Our target is a DUF503 domain-containing protein from Actinomycetota, with this sequence: MLTAELFFPENGSLKGKRMYLRRIRDQVTRHHGASFAEVGHQDLWQRSRVVLAVAASDLQVLEQAFDRLRAYLDSQEWVLTSCVTEVVDVDG

We start from an antibody Fv, its heavy chain (HC) and light chain (LC) each numbered sequentially: VH: EVTLKESGPALVKPTQTLTLTCTFSGFSIPIELVSGGWIRQPPGKALEWLANINPKDKKYYNPSLKNRLTISKDTSKNQVVLTMTNMDPVDTATYYCARTFLGAYAVWGQGTMVTVSS VL: DIQMTQSPSSLSASVGDRVTITCLASEDIGTDLAWYQQKPGKAPKLLIYAADELESGVPSRFSGSGSGTDYTLTISSLQPEDFATYYCQQYFDHPRTFGGGTKVEIK

A model of the two together, with the target as the first chain:
């Protein structure tokens, strides 16, 4: 699970934020095999906390997926202010 | 109202280094937080992307230009700067700076024509 | 790198005609596609972003559609001021890439 804090310095509307979030959701779901949810700052125009969830049977595959997700989030016109990963091992 | 203006030499000799500046006016946020880039267009040809810079100072370059490009911000002058080394006559083009918004280049400068000739 | 293939390279049409320009991406770029209009001697102007979102101040005769790899710019009723070259551009990944352009000429 990857939790990201995003700052949109030039955004002046909730519509603009929804367009950014739609773009992120579409990319991470279509090209990274991740689930997406906004989990914080829903009422703020310039901030969002999002969660990206990935399941894998191999830790190395999982870490590579997080690296690609982080690289995507860090390459765009918003500011990635924090990025925290958490691995939950499912016991049988 | 945000406006962008390119500045630099109109004529450059082969092998010289080109430095272009893009001056931002009328914007409501510090230039450190602006996302933007450079695009060129040789006479009669298609647009060619050169470089982007984002708010965290991450820099992305056209790989076909083999590390000839450097993009940076001069925060004291509200400028984004492009440097292109080892200029050649094939680099003759109009050079545009542009500002990114919602992913696209929403605001463009008027362009500056750079001719590379002996 | 993502290549953008734009067609046709040029077209001629009469005022009032419906004009369609296509853009093909070499990979799935979702809706991360923009369309620009460029008149001779001028900078490009953003028409459409997110494949189908009209930029403020752009006439409603312009529309965009598509997702994935196939995108279309449509001018529903061509006007004399629409004589220009049109470019698509993906912003899904770096490097950013433009299509080769479509020159629209009025008969």
């Amino acid at each position: 699970m990857l939790t990201a804090e995003l700052f949109f310095p030039e955004n002046g509307s909730l519509k603009g934020k929804r367009m950014y979030l739609r773009r992120i959701r579409d990319q991470v779901t279509r090209h990274h095999g991740a689930s997406f949810a906004e989990v914080g700052h829903q009422d703020l125009w310039q901030r969002s906390r999002v969660v990206l969830a990935v399941a894998a049977s191999d830790l190395q595959v999982l870490e590579q997926a997080f690296d690609r997700l982080r690289a995507y989030l860090d390459s765009q016109e918003w500011v990635l202010t924090s990025c925290v990963t958490e691995v939950v091992d499912v016991d049988g | 109202e945000v406006t962008l203006k390119e500045s630099g030499p109109a004529l450059v000799k082969p092998t010289q280094t080109l430095t272009l500046t893009c001056t931002f006016s009328g914007f409501s946020i510090p230039i450190e937080l602006v996302s933007g880039g450079w695009i060129r267009q040789p006479p009669g040809k298609a647009l060619e992307w050169l470089a982007n810079i984002n708010p965290k100072d991450k820099k992305y370059y056209n790989p076909s230009l083999k590390n000839r490009l450097t993009i940076s911000k001069d925060t004291s002058k509200n400028q984004v700067v492009l440097t292109m080394t080892n200029m050649d006559p094939v680099d003759t083009a109009t050079y545009y700076c542009a500002r990114t918004f919602l992913g696209a280049y929403a605001v463009w400068g008027q362009g500056t024509m750079v001719t590379v000739s002996s | 790198d993502i290549q953008m293939t734009q067609s046709p390279s040029s077209l001629s049409a009469s005022v009032g005609d419906r004009v369609t320009i296509t853009c093909l991406a070499s990979e799935d770029i979702g809706t991360d596609l923009a369309w620009y209009q460029q008149k001779p001697g001028k900078a490009p102007k953003l028409l459409i972003y997110a494949a189908d979102e009209l930029e403020s101040g752009v006439p409603s005769r312009f529309s965009g559609s598509g997702s994935g790899t196939d995108y279309t710019l449509t001018i529903s009723s061509l006007q004399p001021e629409d004589f220009a070259t049109y470019y698509c551009q993906q912003y899904f990944d770096h490097p950013r890439t433009f299509g080769g352009g479509t020159k629209v000429e009025i008969k």

Every structure here is predicted, and every change in binding is a computer's estimate rather than a measurement.

The first candidate pairs HC N54->F in CDR-H2 with LC D32->F in CDR-L1, and predicted binding is essentially unchanged. HC N54 hydrogen-bonds to the target backbone at D74 and Q76, whereas the phenylalanine lies against S75, Q76 and E77. The ring at LC 32 keeps the contact with target R23 and adds D26. Gains and losses may simply cancel, and the starting design remains the current lead.

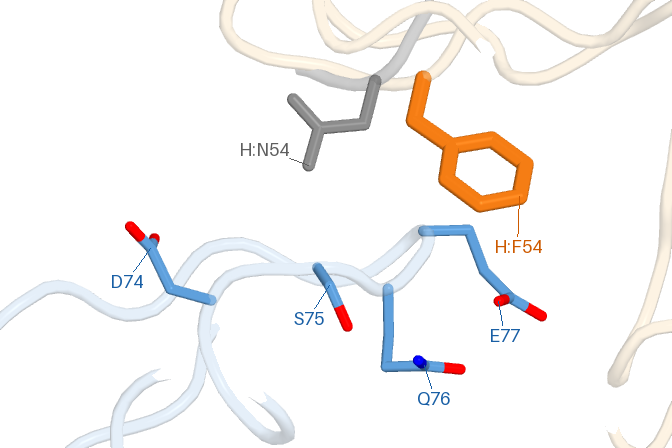
HC N54->F beside target D74 through E77, with the old side chain in gray, the new one in orange and target residues in blue. Each close-up shows one of several predicted models, with close polar atoms joined by dashes; a bond that most other predictions lack is treated as absent in the text.

Now take HC T100->I in CDR-H3 with LC F92->D in CDR-L3. This pair is predicted to improve binding. The isoleucine settles against target E77, which the threonine only grazes. At LC 92, a ring resting on target Q27 and H31 gives way to an aspartate that forms a salt bridge with R30 and hydrogen-bonds to H31 and, through its backbone, Q27. An acid plausibly suits this basic, polar stretch of helix, though either substitution could be responsible. Both go forward in the current lead.

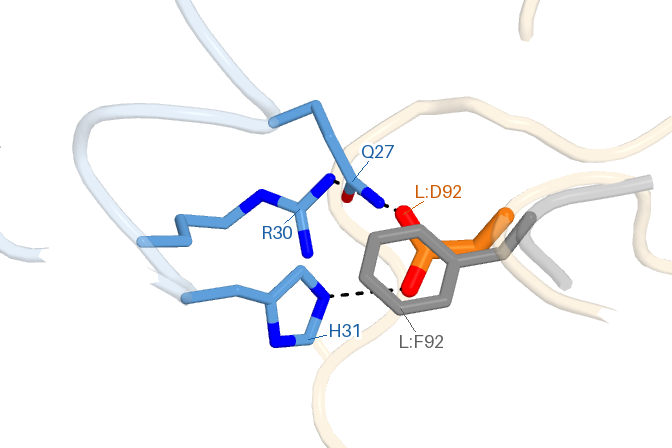
LC F92->D with target Q27, R30 and H31.

With HC F101->W in CDR-H3 and LC D28->G in CDR-L1, the modelled interaction gets weaker. HC F101 sits against the target loop at E10 and N11, but the larger tryptophan makes only glancing contact. Meanwhile, the glycine gives up the salt bridge and backbone hydrogen bond from LC D28 to target R30. Either loss could account for the result.

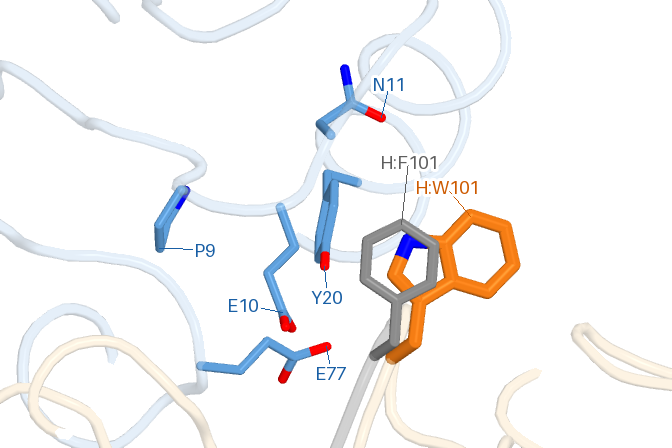
HC F101->W among target P9, E10, N11, Y20 and E77.

What about HC F101->N, together with LC A50->W in CDR-L2? This candidate underperforms the current lead in silico. The asparagine trades contact with target E10 and N11 for a hydrogen bond to Y20. The tryptophan spreads over target M19, R22 and R23, while nearby LC E53 loses its salt bridge to target K15. Covering more helix apparently does not make up for what is lost.

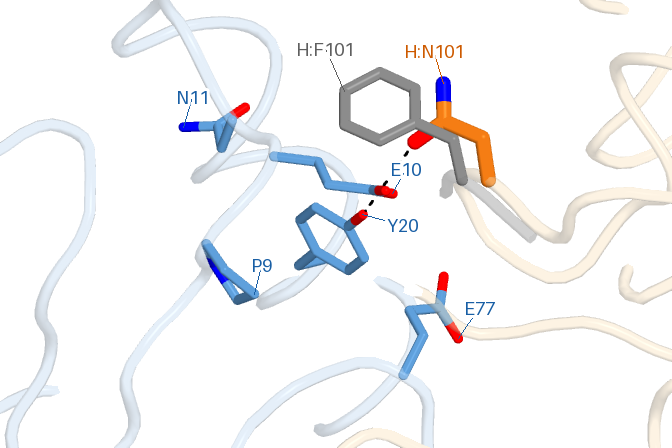
HC F101->N near target E10, N11 and Y20.

Next come HC P55->S and HC K58->A, both in CDR-H2, and predicted binding is sharply reduced. The proline nestles against target E77 and V79; serine instead hydrogen-bonds to the backbone of E77 and W78. The alanine loses the lysine's salt bridge to target D74 and finds no lasting partner. Losing proline's rigidity, the charge pair or both may explain the drop.

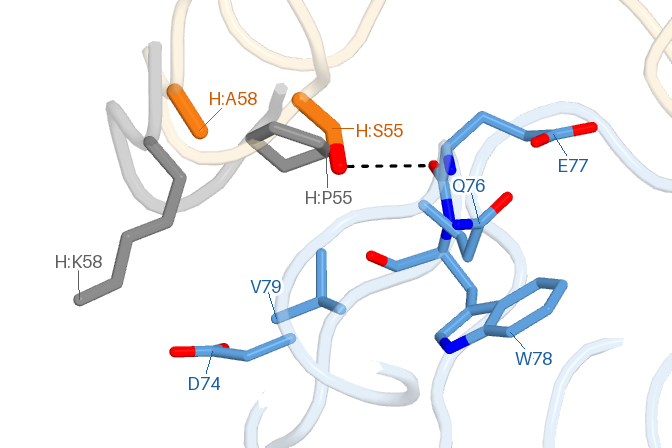
HC P55->S and HC K58->A facing target D74 and Q76 through V79.

Moving to CDR-H1, the combination of HC S28->T and HC I29->R is disfavored by the calculation. Neither residue at HC 28 engages the target consistently, which points toward HC 29. There, arginine keeps the isoleucine's contact with target E10 and adds a hydrogen bond to the P9 backbone. Elsewhere, LC R96 loses a hydrogen bond to target Q76, but the contacts offer no clear explanation.

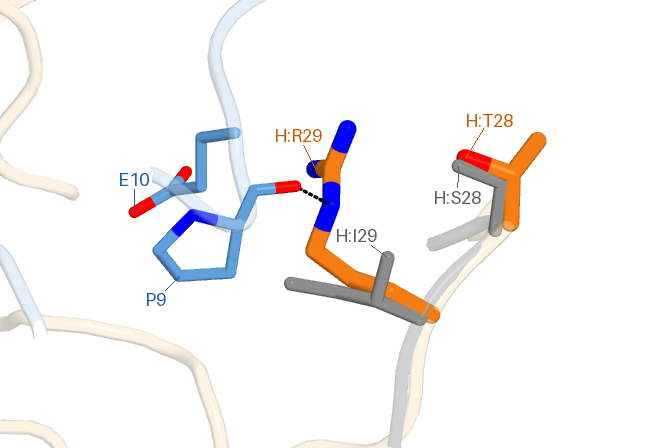
HC S28->T and HC I29->R alongside target P9 and E10.

HC I29->P, on its own, is predicted to impair binding. Proline still touches target E10, and HC S35 even gains a backbone hydrogen bond to that residue, so the contacts do not reveal the cost. Perhaps isoleucine supports the shape of this loop better than either a constrained proline or a long, charged arginine.

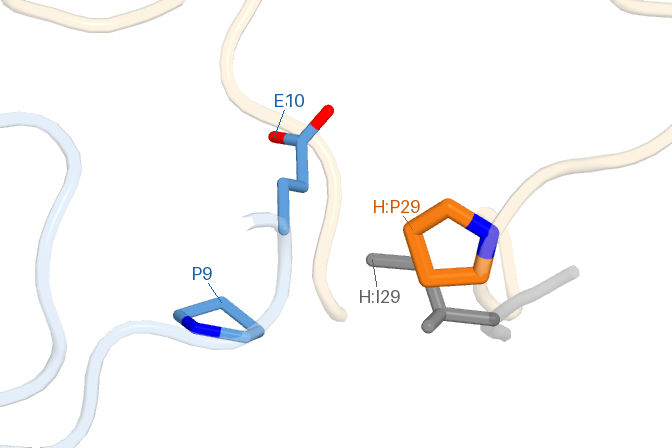
HC I29->P next to target P9 and E10.

When HC L102->W in CDR-H3 is combined with LC D92->N, predicted binding is reduced. The leucine fits against target G16 and Y20, with backbone hydrogen bonds to Y20 and E77. Tryptophan stays on Y20 but leaves G16, and its backbone bonds to R23 instead. At LC 92, the neutral amide hydrogen-bonds to target Q27 but lacks the aspartate's links to R30 and H31. Both size and charge may matter here.

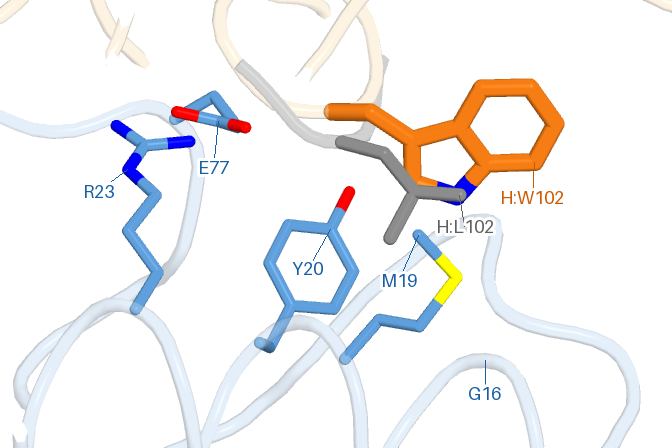
HC L102->W amid target G16, M19, Y20, R23 and E77.

Another candidate changes neighbors, HC F101->W and HC L102->E, and the modelled interaction gets much weaker. Again the tryptophan fails to reproduce the phenylalanine's fit against target E10 and N11. The glutamate does reach target M19 and Y20 and hydrogen-bonds to the Y20 backbone, but it puts a charge on a fairly hydrophobic patch, where shedding water is probably costly.

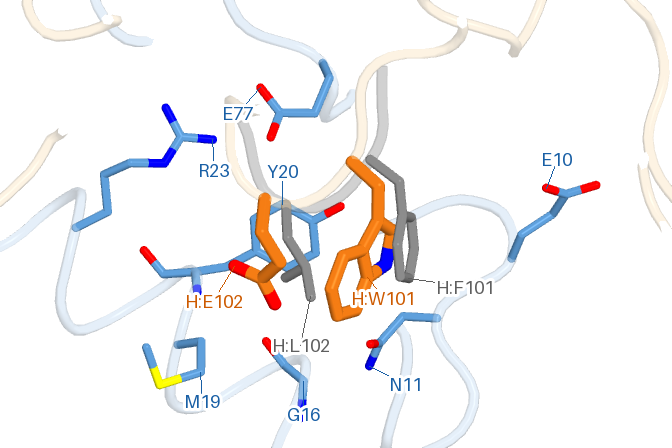
HC F101->W and HC L102->E with target residues including E10, N11, M19 and Y20.

Suppose we shorten two side chains, with HC Y60->S in CDR-H2 and HC L102->A. The calculation disfavors this candidate. Serine no longer reaches target S75, where the tyrosine rests. Alanine preserves the backbone hydrogen bond to target E77 but lets go of G16 and Y20. The salt bridge from HC K58 to target D74 also disappears, so the cost may be spread over several sites.

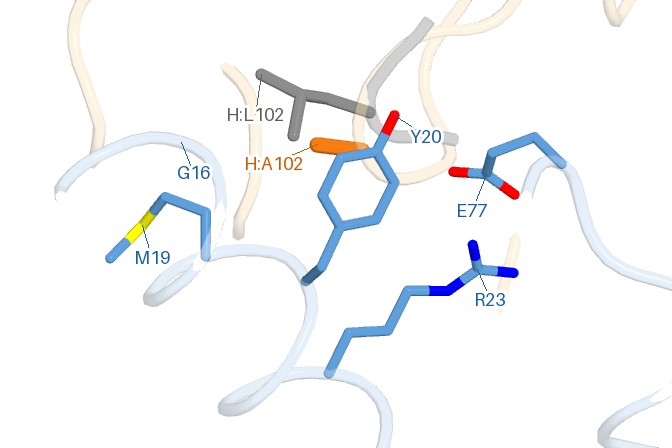
HC L102->A shown with target G16, M19, Y20, R23 and E77.

The single substitution LC G30->V, in CDR-L1, leaves predicted binding about where it is. Glycine only skims target D26 and R30, while valine sits against D26, Q27, R30 and H31. Other contacts shift too, with HC L102 moving from target G16 to M19. Added contact evidently need not be an advantage, and the current lead keeps its glycine.

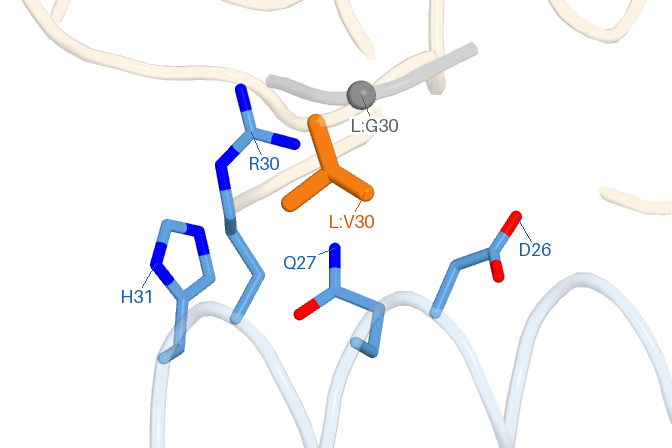
LC G30->V opposite target D26, Q27, R30 and H31.

In the same loop, LC D32->L outperforms the current lead in silico. The aspartate lies against target R23 and forms a salt bridge with R30. Leucine gives up that bridge and lies along R23 and Q27, perhaps fitting the nonpolar stems of those side chains. Phenylalanine here, paired with HC N54->F, brings no net gain, so shape may count as well as hydrophobicity. LC L32 joins the current lead.

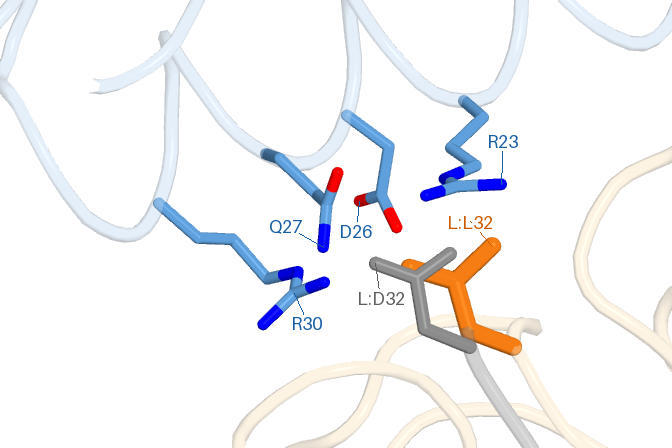
LC D32->L beside target R23, D26, Q27 and R30.

We turn to HC V34->K in CDR-H1 with LC D92->T, a pair predicted to impair binding severely. Valine and lysine alike hardly reach target E10. The threonine, however, merely brushes target Q27, losing the aspartate's salt bridge to R30 and hydrogen bonds to Q27 and H31. That makes LC 92 the likelier cause, although the lysine could also be disturbing the antibody itself.

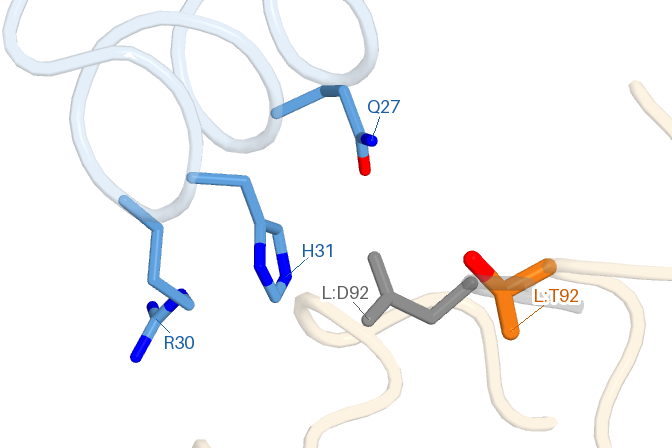
LC D92->T near target Q27, R30 and H31.

Put HC N54->Y together with LC Y91->D in CDR-L3, and the modelled interaction gets stronger. Tyrosine at HC 54 maintains contact with target Q76 and E77 but drops a hydrogen bond to the S75 backbone. At LC 91, a ring that scarcely meets the target becomes an aspartate holding R23 through a salt bridge and a backbone hydrogen bond. The backbones of HC L102 and HC G103 also gain bonds to target E77. The new charge pair is an appealing explanation, but neither substitution is tested alone. The current lead takes on both.

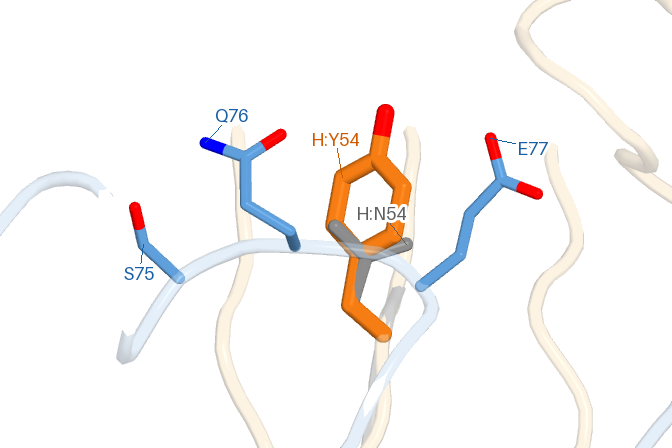
HC N54->Y against target S75, Q76 and E77.

A candidate carrying HC L102->N and LC D92->F underperforms in silico. The asparagine retains the leucine's contacts with target M19 and Y20 and adds hydrogen bonds involving G16 and R23. Restoring phenylalanine at LC 92 preserves contact with target Q27 and H31, but removes the side-chain hydrogen bonds and the salt bridge to R30. This fits a preference for aspartate, though a polar group at HC 102 may carry its own cost.

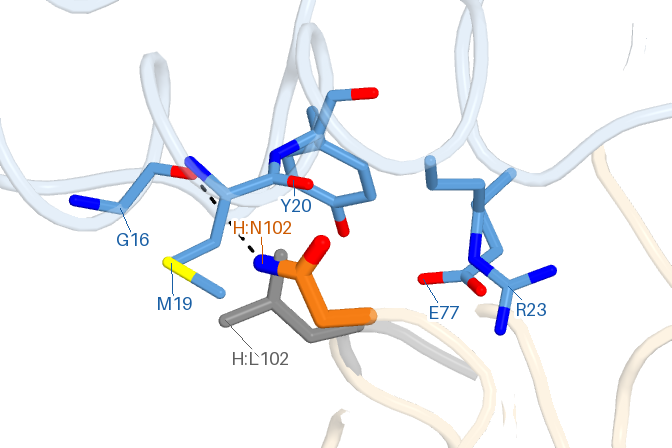
HC L102->N among target G16, M19, Y20, R23 and E77.

Consider LC I29->W in CDR-L1 with LC E53->F in CDR-L2, which the calculation strongly disfavors. The glutamate forms salt bridges with target K15 and R22 while touching M19. Phenylalanine contacts K15 and M19 but offers no complementary charge. The tryptophan reaches target H31 from a position that previously made little contact, yet LC L32 and LC D92 lose interactions with target Q27. Lost charge pairing and crowding are both plausible causes.

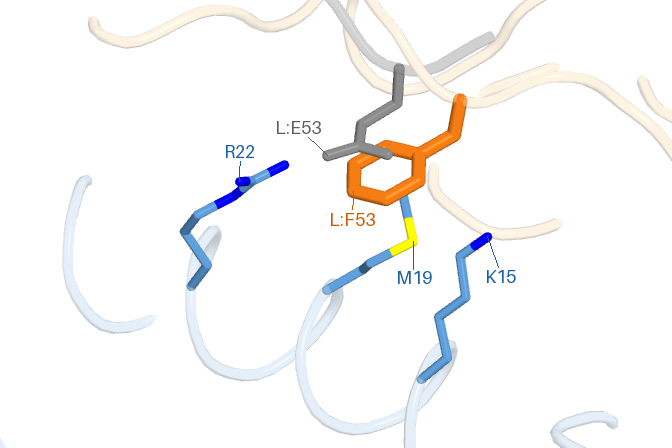
LC E53->F facing target K15, M19 and R22.

With HC R99->Y in CDR-H3, predicted binding is more or less unchanged. Arginine forms a salt bridge with target E10, whereas tyrosine leans on E10 and hydrogen-bonds to it. These seem to be comparable ways of engaging the glutamate, and the current lead retains arginine.

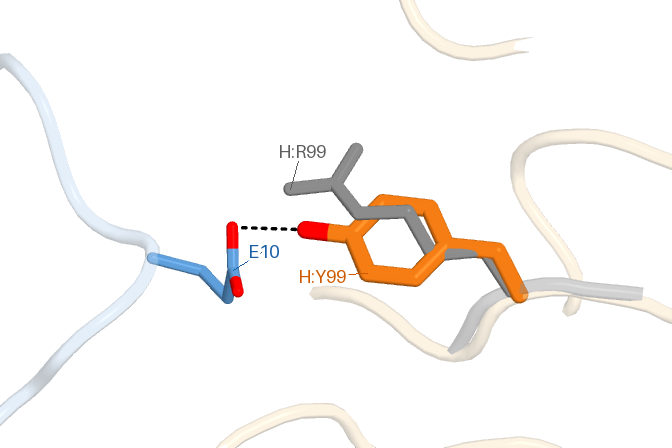
HC R99->Y with target E10.

The best design overall therefore carries HC N54->Y, HC T100->I, LC D32->L, LC Y91->D and LC F92->D. Its predicted binding is greatly improved over the start, and its interface is modelled with confidence.

Here is its sequence: VH: EVTLKESGPALVKPTQTLTLTCTFSGFSIPIELVSGGWIRQPPGKALEWLANIYPKDKKYYNPSLKNRLTISKDTSKNQVVLTMTNMDPVDTATYYCARIFLGAYAVWGQGTMVTVSS VL: DIQMTQSPSSLSASVGDRVTITCLASEDIGTLLAWYQQKPGKAPKLLIYAADELESGVPSRFSGSGSGTDYTLTISSLQPEDFATYYCQQDDDHPRTFGGGTKVEIK

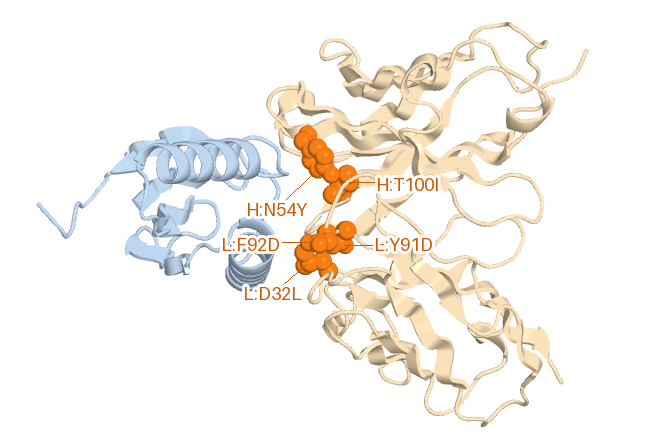
The whole final complex, with the target in pale blue, the binder in pale orange and side chains that differ from the start as orange spheres.

So what does this target want from a binder? Along its basic helical face, the predictions favor well-placed acids: LC E53 for target K15 and R22, LC D91 for target R23, and LC D92 for target R30 and H31. That preference depends on position, because at LC 32 leucine outperforms aspartate, the only gain traced to a single substitution.

Around the target's loops and its M19 and Y20 patch, the predictions favor designs with fitted hydrophobic or aromatic side chains. That means HC I29 and HC F101 near target E10, HC L102 on the patch, and HC Y54, HC P55 and HC I100 around target E77. Polar partners complete the interface, with HC K56, HC K58 and HC Y60 near target D74 and S75, and either arginine or tyrosine at HC 99 for target E10.

The evidence on what to avoid comes mostly from paired substitutions, so it is less certain for any one position. The calculation disfavors candidates that remove the acid at LC 53 or LC 92, strip proline and lysine from CDR-H2, or make the tested replacements of HC I29, HC F101 or HC L102. Every candidate that adds a tryptophan also underperforms. Above all, the predictions favor matching the target's charges and fitting its surface over simply adding bulk.